Side-chain choices in a minibinder against a PBP domain-containing protein

A binder for this site on a PBP domain-containing protein from Alteromonadaceae faces a problem of mixed chemistry. Aromatic and aliphatic side chains share a largely helical surface with arginines, lysines and several acids. Covering nonpolar groups is generally favorable, but taking water away from a charge is costly unless a partner replaces it.

Target sequence: MKKPALRWLSKVLAHNRLTLVLLVLAGPIMAGHKVKASELNVMVNESVMVAELSRSELRQIFTGQRQYWSDGTKITVFVLQDRDELHKQFCRDILQMFPYQLSRLWDQITYSGQGLTPVRVTSYQALIDALENTTGAIGYVERTDIVKLRRVEVDLK

Starting minibinder, 86 residues: MRLTKKESQFDDFLLSVYDFAEEKLKPGSPDAKAVEAFLGALLMKPGLTGKQVKQIADVFFGDDPELYKHVKEIAKKYPFLREYFQ

This is the structural model for those sequences.
């Protein structure tokens, strides 16, 4: 049976594969993708009084690390489906995370029972409806003319 | 149009490989760990080409043709990868 010795070598090779991946990536570095001025806005339910959130705070909220507003109101996070184009744009531009990274973190929270994951909605209109009708809600939208929502300034530096 | 087609396909590819591992591989198995390491490697540099994705896949899956077959089937669904995975 070859597996036990190969398992030890697999661990060694896993370190070497990371080194080899770094060598493969030593080729030309593409210039960073220039993102057009974002039309995405972080919006909260009218019950939420926060005026500004940093990228770090948004990551804490959307990954489930922060669960309450400063006044004690529960944060309820709404997101579109993982493959939705607006969702992908929000992850990349606002959170600087890939949708896969969030999905993995949310699954870990669900699997462990150690917190809350975002509520997923199936359409943009369902997202707007959920944000308008849920105390403490936060999400993202393309427009700012939604009466029952408040725009949050996002500090991306 | 905020995302390029390639960026959107890359994000979907990562999701599809993750979904495959969650549905078909035992948590903590060598195959699941290899897929997790592969996904982590793809995040090290923005703007990877399809050729670079293939080169990285060869590093992680070259010794495991059964596992690599599944990754190739997923990759062929995405135009920016299709010509590099056979």
């Amino acid at each position: 049976m070859k597996k036990p010795a190969l398992r030890w070598l697999s661990k060694v090779l896993a370190h070497n594969r990371l080194t080899l991946v770094l060598l493969v990536l030593a080729g030309p570095i593409m210039a960073g993708h220039k993102v057009k001025a974002s039309e995405l806005n972080v919006m909260v339910n009218e019950s939420v009084m926060v005026a500004e959130l940093s990228r770090s705070e948004l990551r804490q909220i959307f990954t489930g690390q922060r669960q309450y507003w400063s006044d004690g109101t529960k944060i309820t996070v709404f997101v579109l489906q993982d493959r939705d184009e607006l969702h992908k744009q929000f992850c990349r531009d606002i959170l600087q995370m890939f949708p896969y990274q969030l999905s993995r973190l949310w699954d870990q929270i669900t699997y462990s029972g150690q917190g809350l994951t975002p509520v997923r909605v199936t359409s943009y209109q369902a997202l707007i409806d959920a944000l308008e009708n849920t105390t403490g809600a936060i999400g993202y939208v393309e427009r700012t003319d939604i009466v029952k929502l408040r725009r949050v300034e996002v500090d991306l530096k | 149009m905020r995302l390029t087609k390639k960026e959107s396909q890359f994000d979907d590819f990562l999701l599809s490989v993750y979904d495959f591992a969650e549905e078909k591989l035992k948590p903590g198995s060598p195959d699941a760990k290899a897929v997790e390491a592969f996904l982590g490697a793809l995040l090290m540099k923005p703007g990877l080409t399809g050729k670079q994705v293939k080169q990285i896949a060869d590093v992680f899956f070259g010794d495991d043709p059964e596992l690599y077959k599944h990754v190739k089937e997923i990759a062929k669904k995405y135009p920016f990868l299709r010509e590099y995975f056979q």

All structures and effects on binding were computed with a model, and none was measured. Each mutant carried one binder mutation and was compared with the current lead, initially the starting design.

1. R2N changed an arginine in the binder's N-terminal loop that lay against target E39 and formed a salt bridge with it. The mutant scored far below the starting design and could not be placed reliably on the target. Asparagine has neither the charge nor the reach of arginine, and either loss may have mattered.

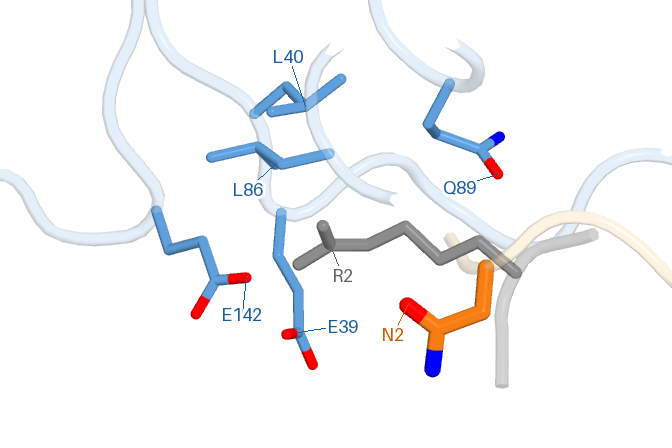
R2N near target E39, Q89 and E142, with the old side chain in gray, the new one in orange and target residues in blue. These views use one predicted model apiece and draw its polar contacts as dashes; the discussion ignores those that don't recur across predictions.

2. K45V replaced a lysine in the loop after binder helix 2 that had no consistent contact with the target. This mutant was predicted to bind better and became the current lead. The valine rested against target L25 and I29, while binder V59 gained a contact with target L20. A compact hydrocarbon probably suited this nonpolar stretch better than a flexible, charged chain.

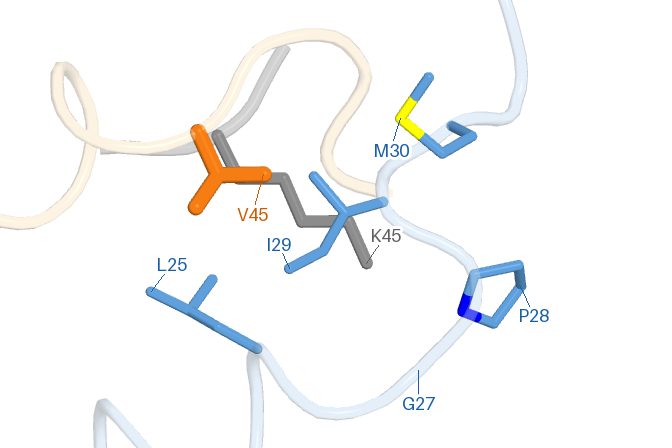
K45V beside target L25, P28, I29 and M30.

3. D11I altered an aspartate in binder helix 1 that sat against target K88, R92 and P99 and paired its charge with R92. Predicted binding was far worse than for the current lead, and no dependable complex emerged. Isoleucine probably crowded two basic side chains while offering nothing to balance their charge.

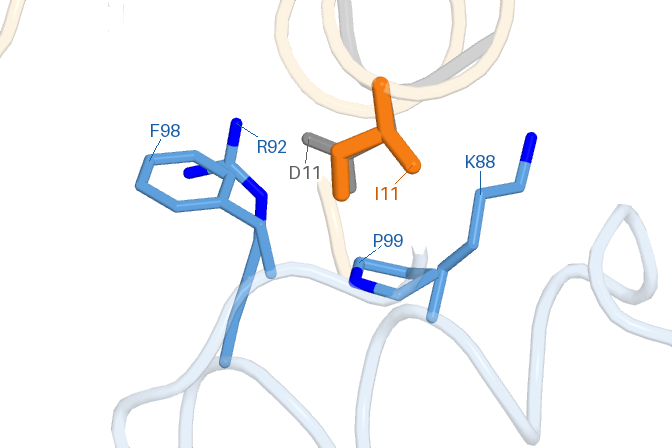
D11I among target K88, R92, F98 and P99.

4. Q52V exchanged a glutamine in binder helix 3 that had no regular partner on the target. The mutant scored far below the current lead, with its placement left uncertain. The contacts did not explain this. Valine is less suited to helices than glutamine, so an effect on the binder's own fold is one possibility.

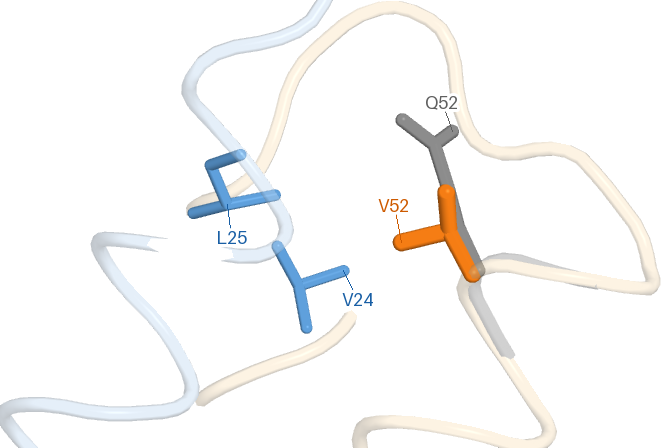
Q52V with target V24 and L25.

5. V59I added one carbon to a valine in binder helix 3 that touched target R17 and L20. It scored about level with the current lead and was not kept. Isoleucine retained both contacts, reached target V21 and made a backbone hydrogen bond with R17. Extra contacts in a model need not mean better predicted binding.

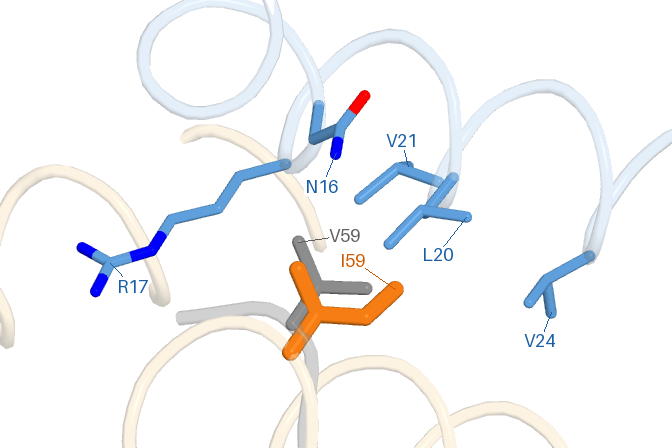
V59I near target R17, L20, V21 and V24.

6. D11E lengthened the binder aspartate that formed a salt bridge with target R92 and also touched K88 and P99. The mutant was predicted to bind far worse, and the model found no convincing arrangement for it. Since glutamate keeps the negative charge, charge alone was not enough. Together with D11I, this suggested that the position needed a carboxylate at the short reach of aspartate.

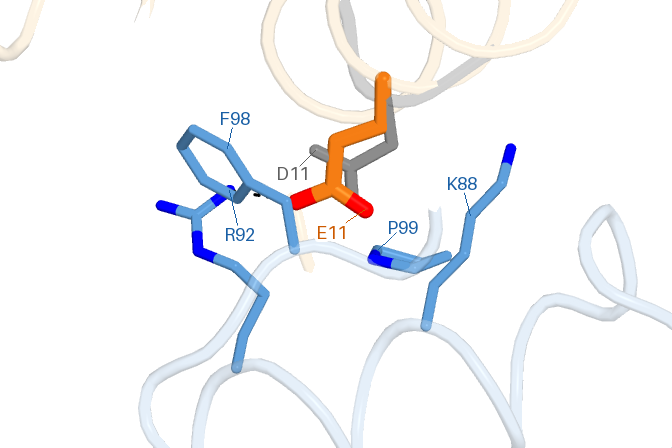
D11E among target K88, R92, F98 and P99.

7. R2N was tried again, now alongside K45V, in a design where binder R2 only grazed target Q89 and E142. It scored far below the current lead and again yielded no trustworthy complex. Such faint contacts could not account for so large a drop, which cast doubt on the earlier bridge to target E39 as the whole explanation.

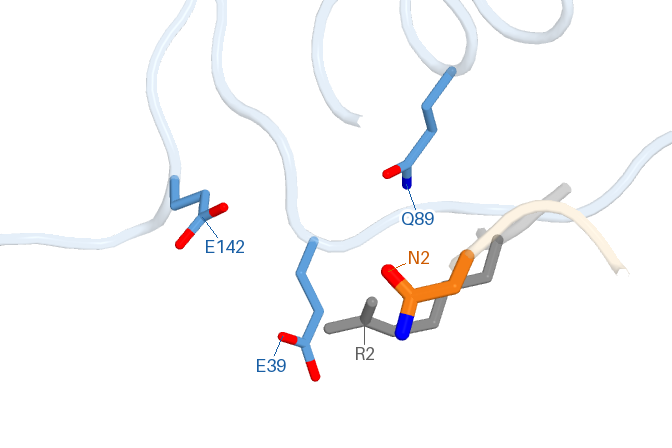
R2N with target E39, Q89 and E142.

8. L15E put an acid in place of a leucine in binder helix 1 that nestled among target D82, R83, P99 and Y100. The mutant fell far below the current lead, and its binding mode was unresolved. Although target R83 offered a possible partner, the likely costs were lost nonpolar contact and a partly buried charge near target D82.

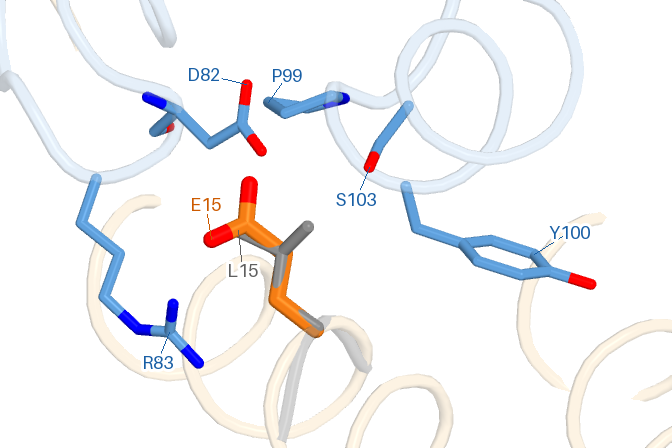
L15E among target D82, R83, P99 and Y100.

9. V59F introduced an aromatic ring where the binder's valine met target R17 and L20. Predicted binding hardly changed, and valine stayed. Phenylalanine made no lasting target contact. Binder Q55 and F60 also lost touch with target V24 and R17, respectively, and binder E7 lost its salt bridge to target R92. As with V59I, the packing at this position seemed to count for little.

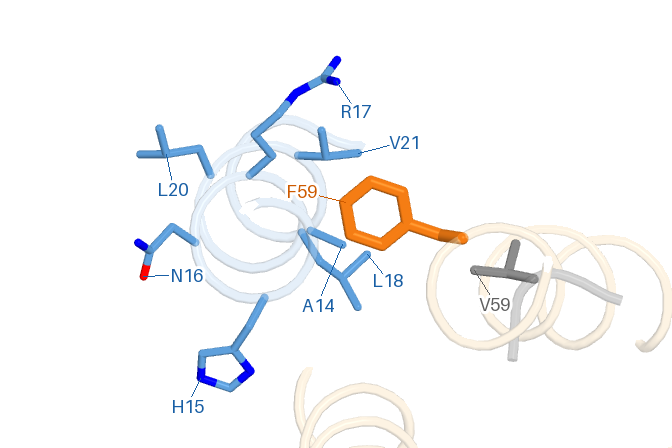
V59F near target R17, L18, L20 and V21.

10. E36D shortened an acid in binder helix 2 that formed a salt bridge with target R104. The mutant scored above the current lead and replaced it. Aspartate preserved the bridge, and binder E7 gained a backbone hydrogen bond with target R92. The shorter, less flexible side chain may have been easier to accommodate, though the local contacts gave no clear reason.

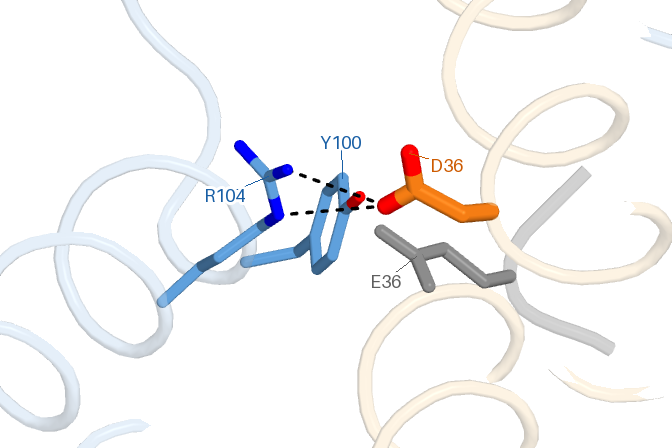
E36D beside target Y100 and R104.

11. R2K substituted another basic residue for the binder arginine that brushed target Q89 and E142. The mutant was predicted to bind about as well as the current lead, so arginine was retained. Lysine made only a glancing contact with target Q89. Set against the two R2N results, this pointed to a need for positive charge or a long side chain more than for any particular pairing.

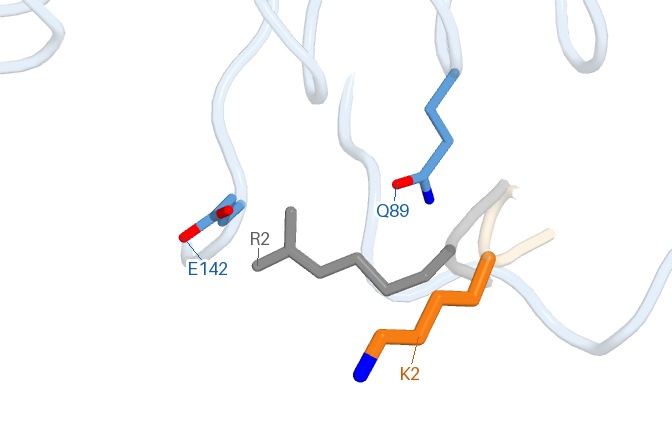
R2K with target Q89 and E142.

12. D19L placed a hydrocarbon in binder helix 1 where aspartate had paired with target R83. It scored below the current lead and was set aside. Leucine scarcely reached R83, and binder L15 lost its contact with target P99. Binder D11 now touched target F98 and binder D12 picked up a salt bridge to R83, but these gains apparently did not make up for the losses.

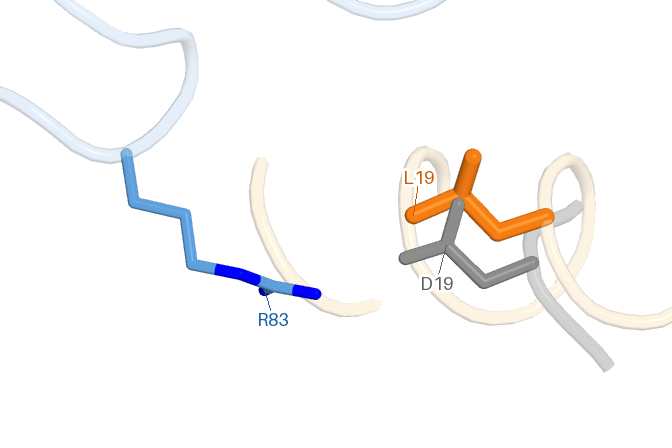
D19L beside target R83.

13. E22K reversed the charge of a glutamate in binder helix 1 that lay close to target D107. The mutant was predicted to bind far better and became the current lead. Lysine formed a salt bridge with D107. The size of the gain probably reflected two effects of one mutation, which removed a repulsion between acids and put an attraction in its place.

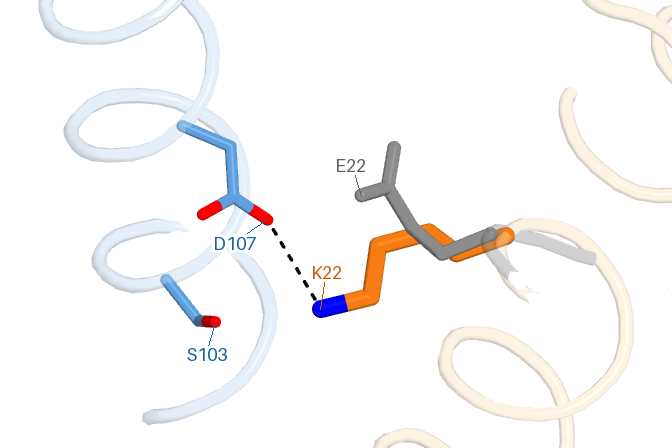
E22K near target S103 and D107.

14. P46S replaced a binder loop proline that lightly touched target H33. The mutant scored on a par with the current lead and was not carried forward. Serine skimmed target P28 and M30 instead. Binder M44 lost contact with target L18, and binder L48 and Q52 with target L25. Neither those contacts nor the rigidity of proline appeared essential.

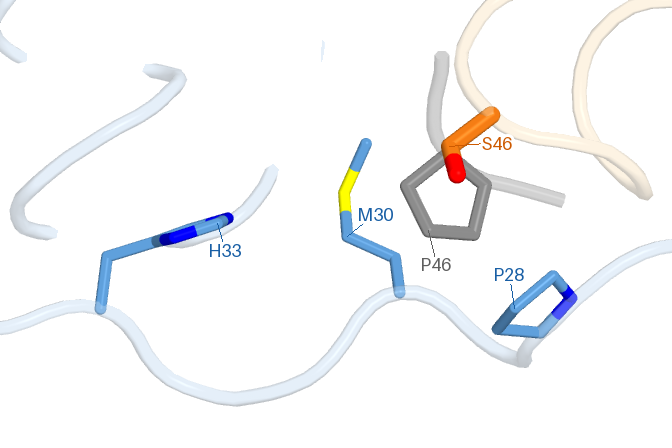
P46S with target P28, M30 and H33.

15. I56L moved the branch point of a side chain in binder helix 3 that leaned on target V21 and L25. Predicted binding was essentially unchanged, and isoleucine remained. Leucine met target V24 instead, while binder M44 and L48 parted from target L18 and L25, respectively. This aliphatic surface seemed to accept more than one packing arrangement.

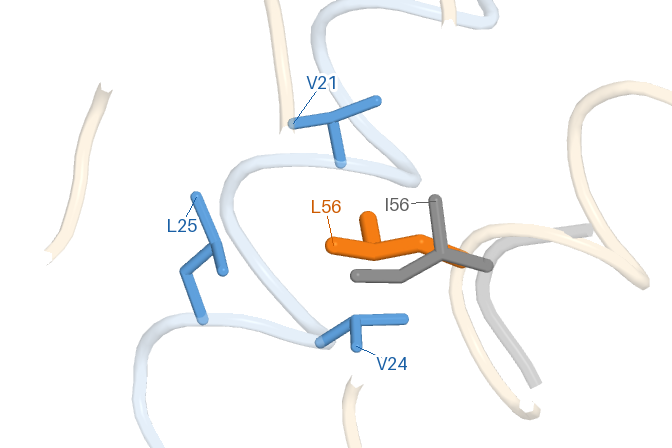
I56L near target V21, V24 and L25.

16. L43S put a small polar residue in binder helix 2 where leucine had lain against target F98, Y100 and Q101. This mutant scored above the current lead and took its place. Serine still touched F98 and formed a hydrogen bond with Q101. Target L25 gained a contact with binder M44 and lost those with binder Q52 and I56. A hydroxyl may have suited the glutamine's amide better than a hydrocarbon did, although the repacking could also have contributed.

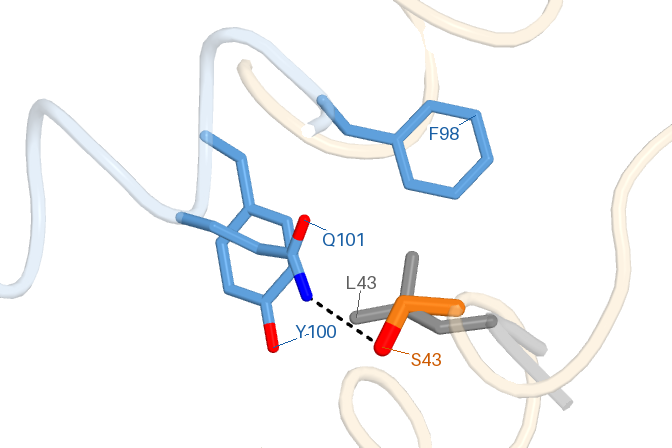
L43S beside target F98, Y100 and Q101.

17. D12Q exchanged an aspartate in binder helix 1, by then salt-bridged to both target R83 and K88, for a longer, neutral amide. The mutant was predicted to bind far worse, with no reliable position on the target. Glutamine can form hydrogen bonds, but it probably could not stand in for a negative charge shared by two basic residues.

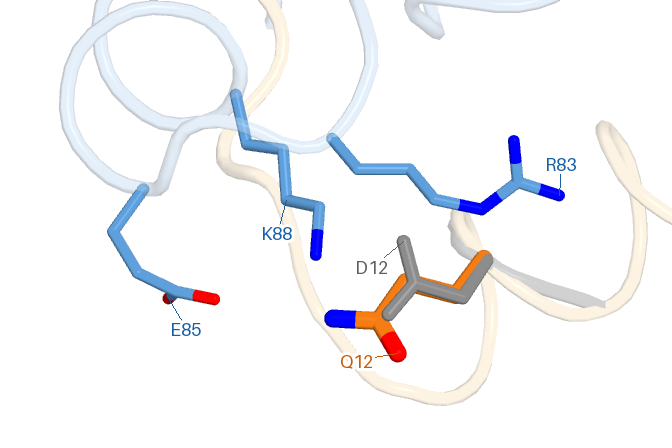
D12Q among target R83, E85 and K88.

18. D36N converted the binder aspartate paired with target R104 into an amide of similar size. It scored about the same as the current lead, and aspartate was kept. Asparagine had no persistent target contact, and binder M44 lost touch with target L25. The salt bridge therefore looked dispensable in this design, and the earlier gain from E36D may have owed more to shortening the side chain than to charge pairing.

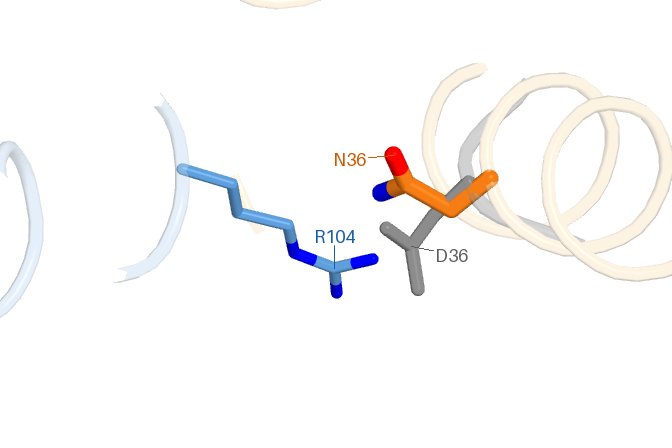
D36N beside target R104.

The best design overall was mutant 16, which carried E22K/E36D/L43S/K45V. It scored far above the starting design, and its interface was modelled with confidence.

Final sequence: MRLTKKESQFDDFLLSVYDFAKEKLKPGSPDAKAVDAFLGALSMVPGLTGKQVKQIADVFFGDDPELYKHVKEIAKKYPFLREYFQ

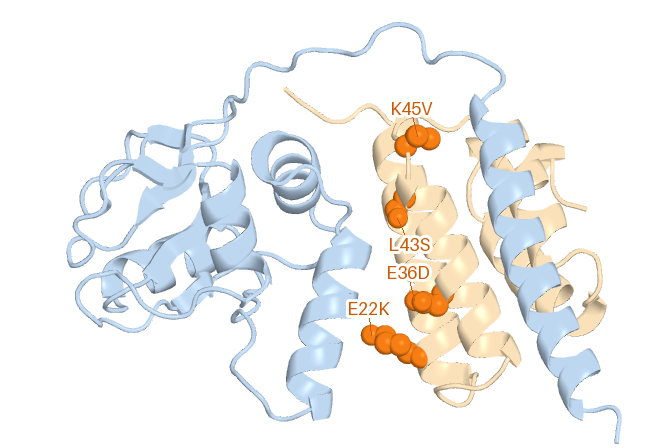
The whole final complex, with the target in pale blue, the binder in pale orange and the side chains of E22K/E36D/L43S/K45V as orange spheres.

Above all, the predictions favored a binder whose helix 1 matched the target's charges. Binder D11 faced target R92, D12 lay between target R83 and K88, and D19 also paired with R83. Farther along, target D107 called for the opposite charge, supplied by binder K22. Nonpolar and aromatic side chains completed this face, with binder L15 against target P99 and Y100. Binder F10, L14, Y18 and L39 helped cover target F98 and Y100, though these positions were not varied.

Elsewhere in the binder, the predictions favored a small hydrogen-bonding residue at position 43 facing target Q101, a nonpolar one at 45 facing target L25, a short polar one at 36 and a basic one at 2. Positions 46, 56 and 59 tolerated the alternatives tried without benefiting from them. The predictions argued against removing the acids at binder positions 11, 12 and 19, lengthening D11 even with its charge intact, and placing glutamate at 15 or 22. They also disfavored asparagine at 2 and valine at 52, so a residue with little modelled contact should not be assumed free to change.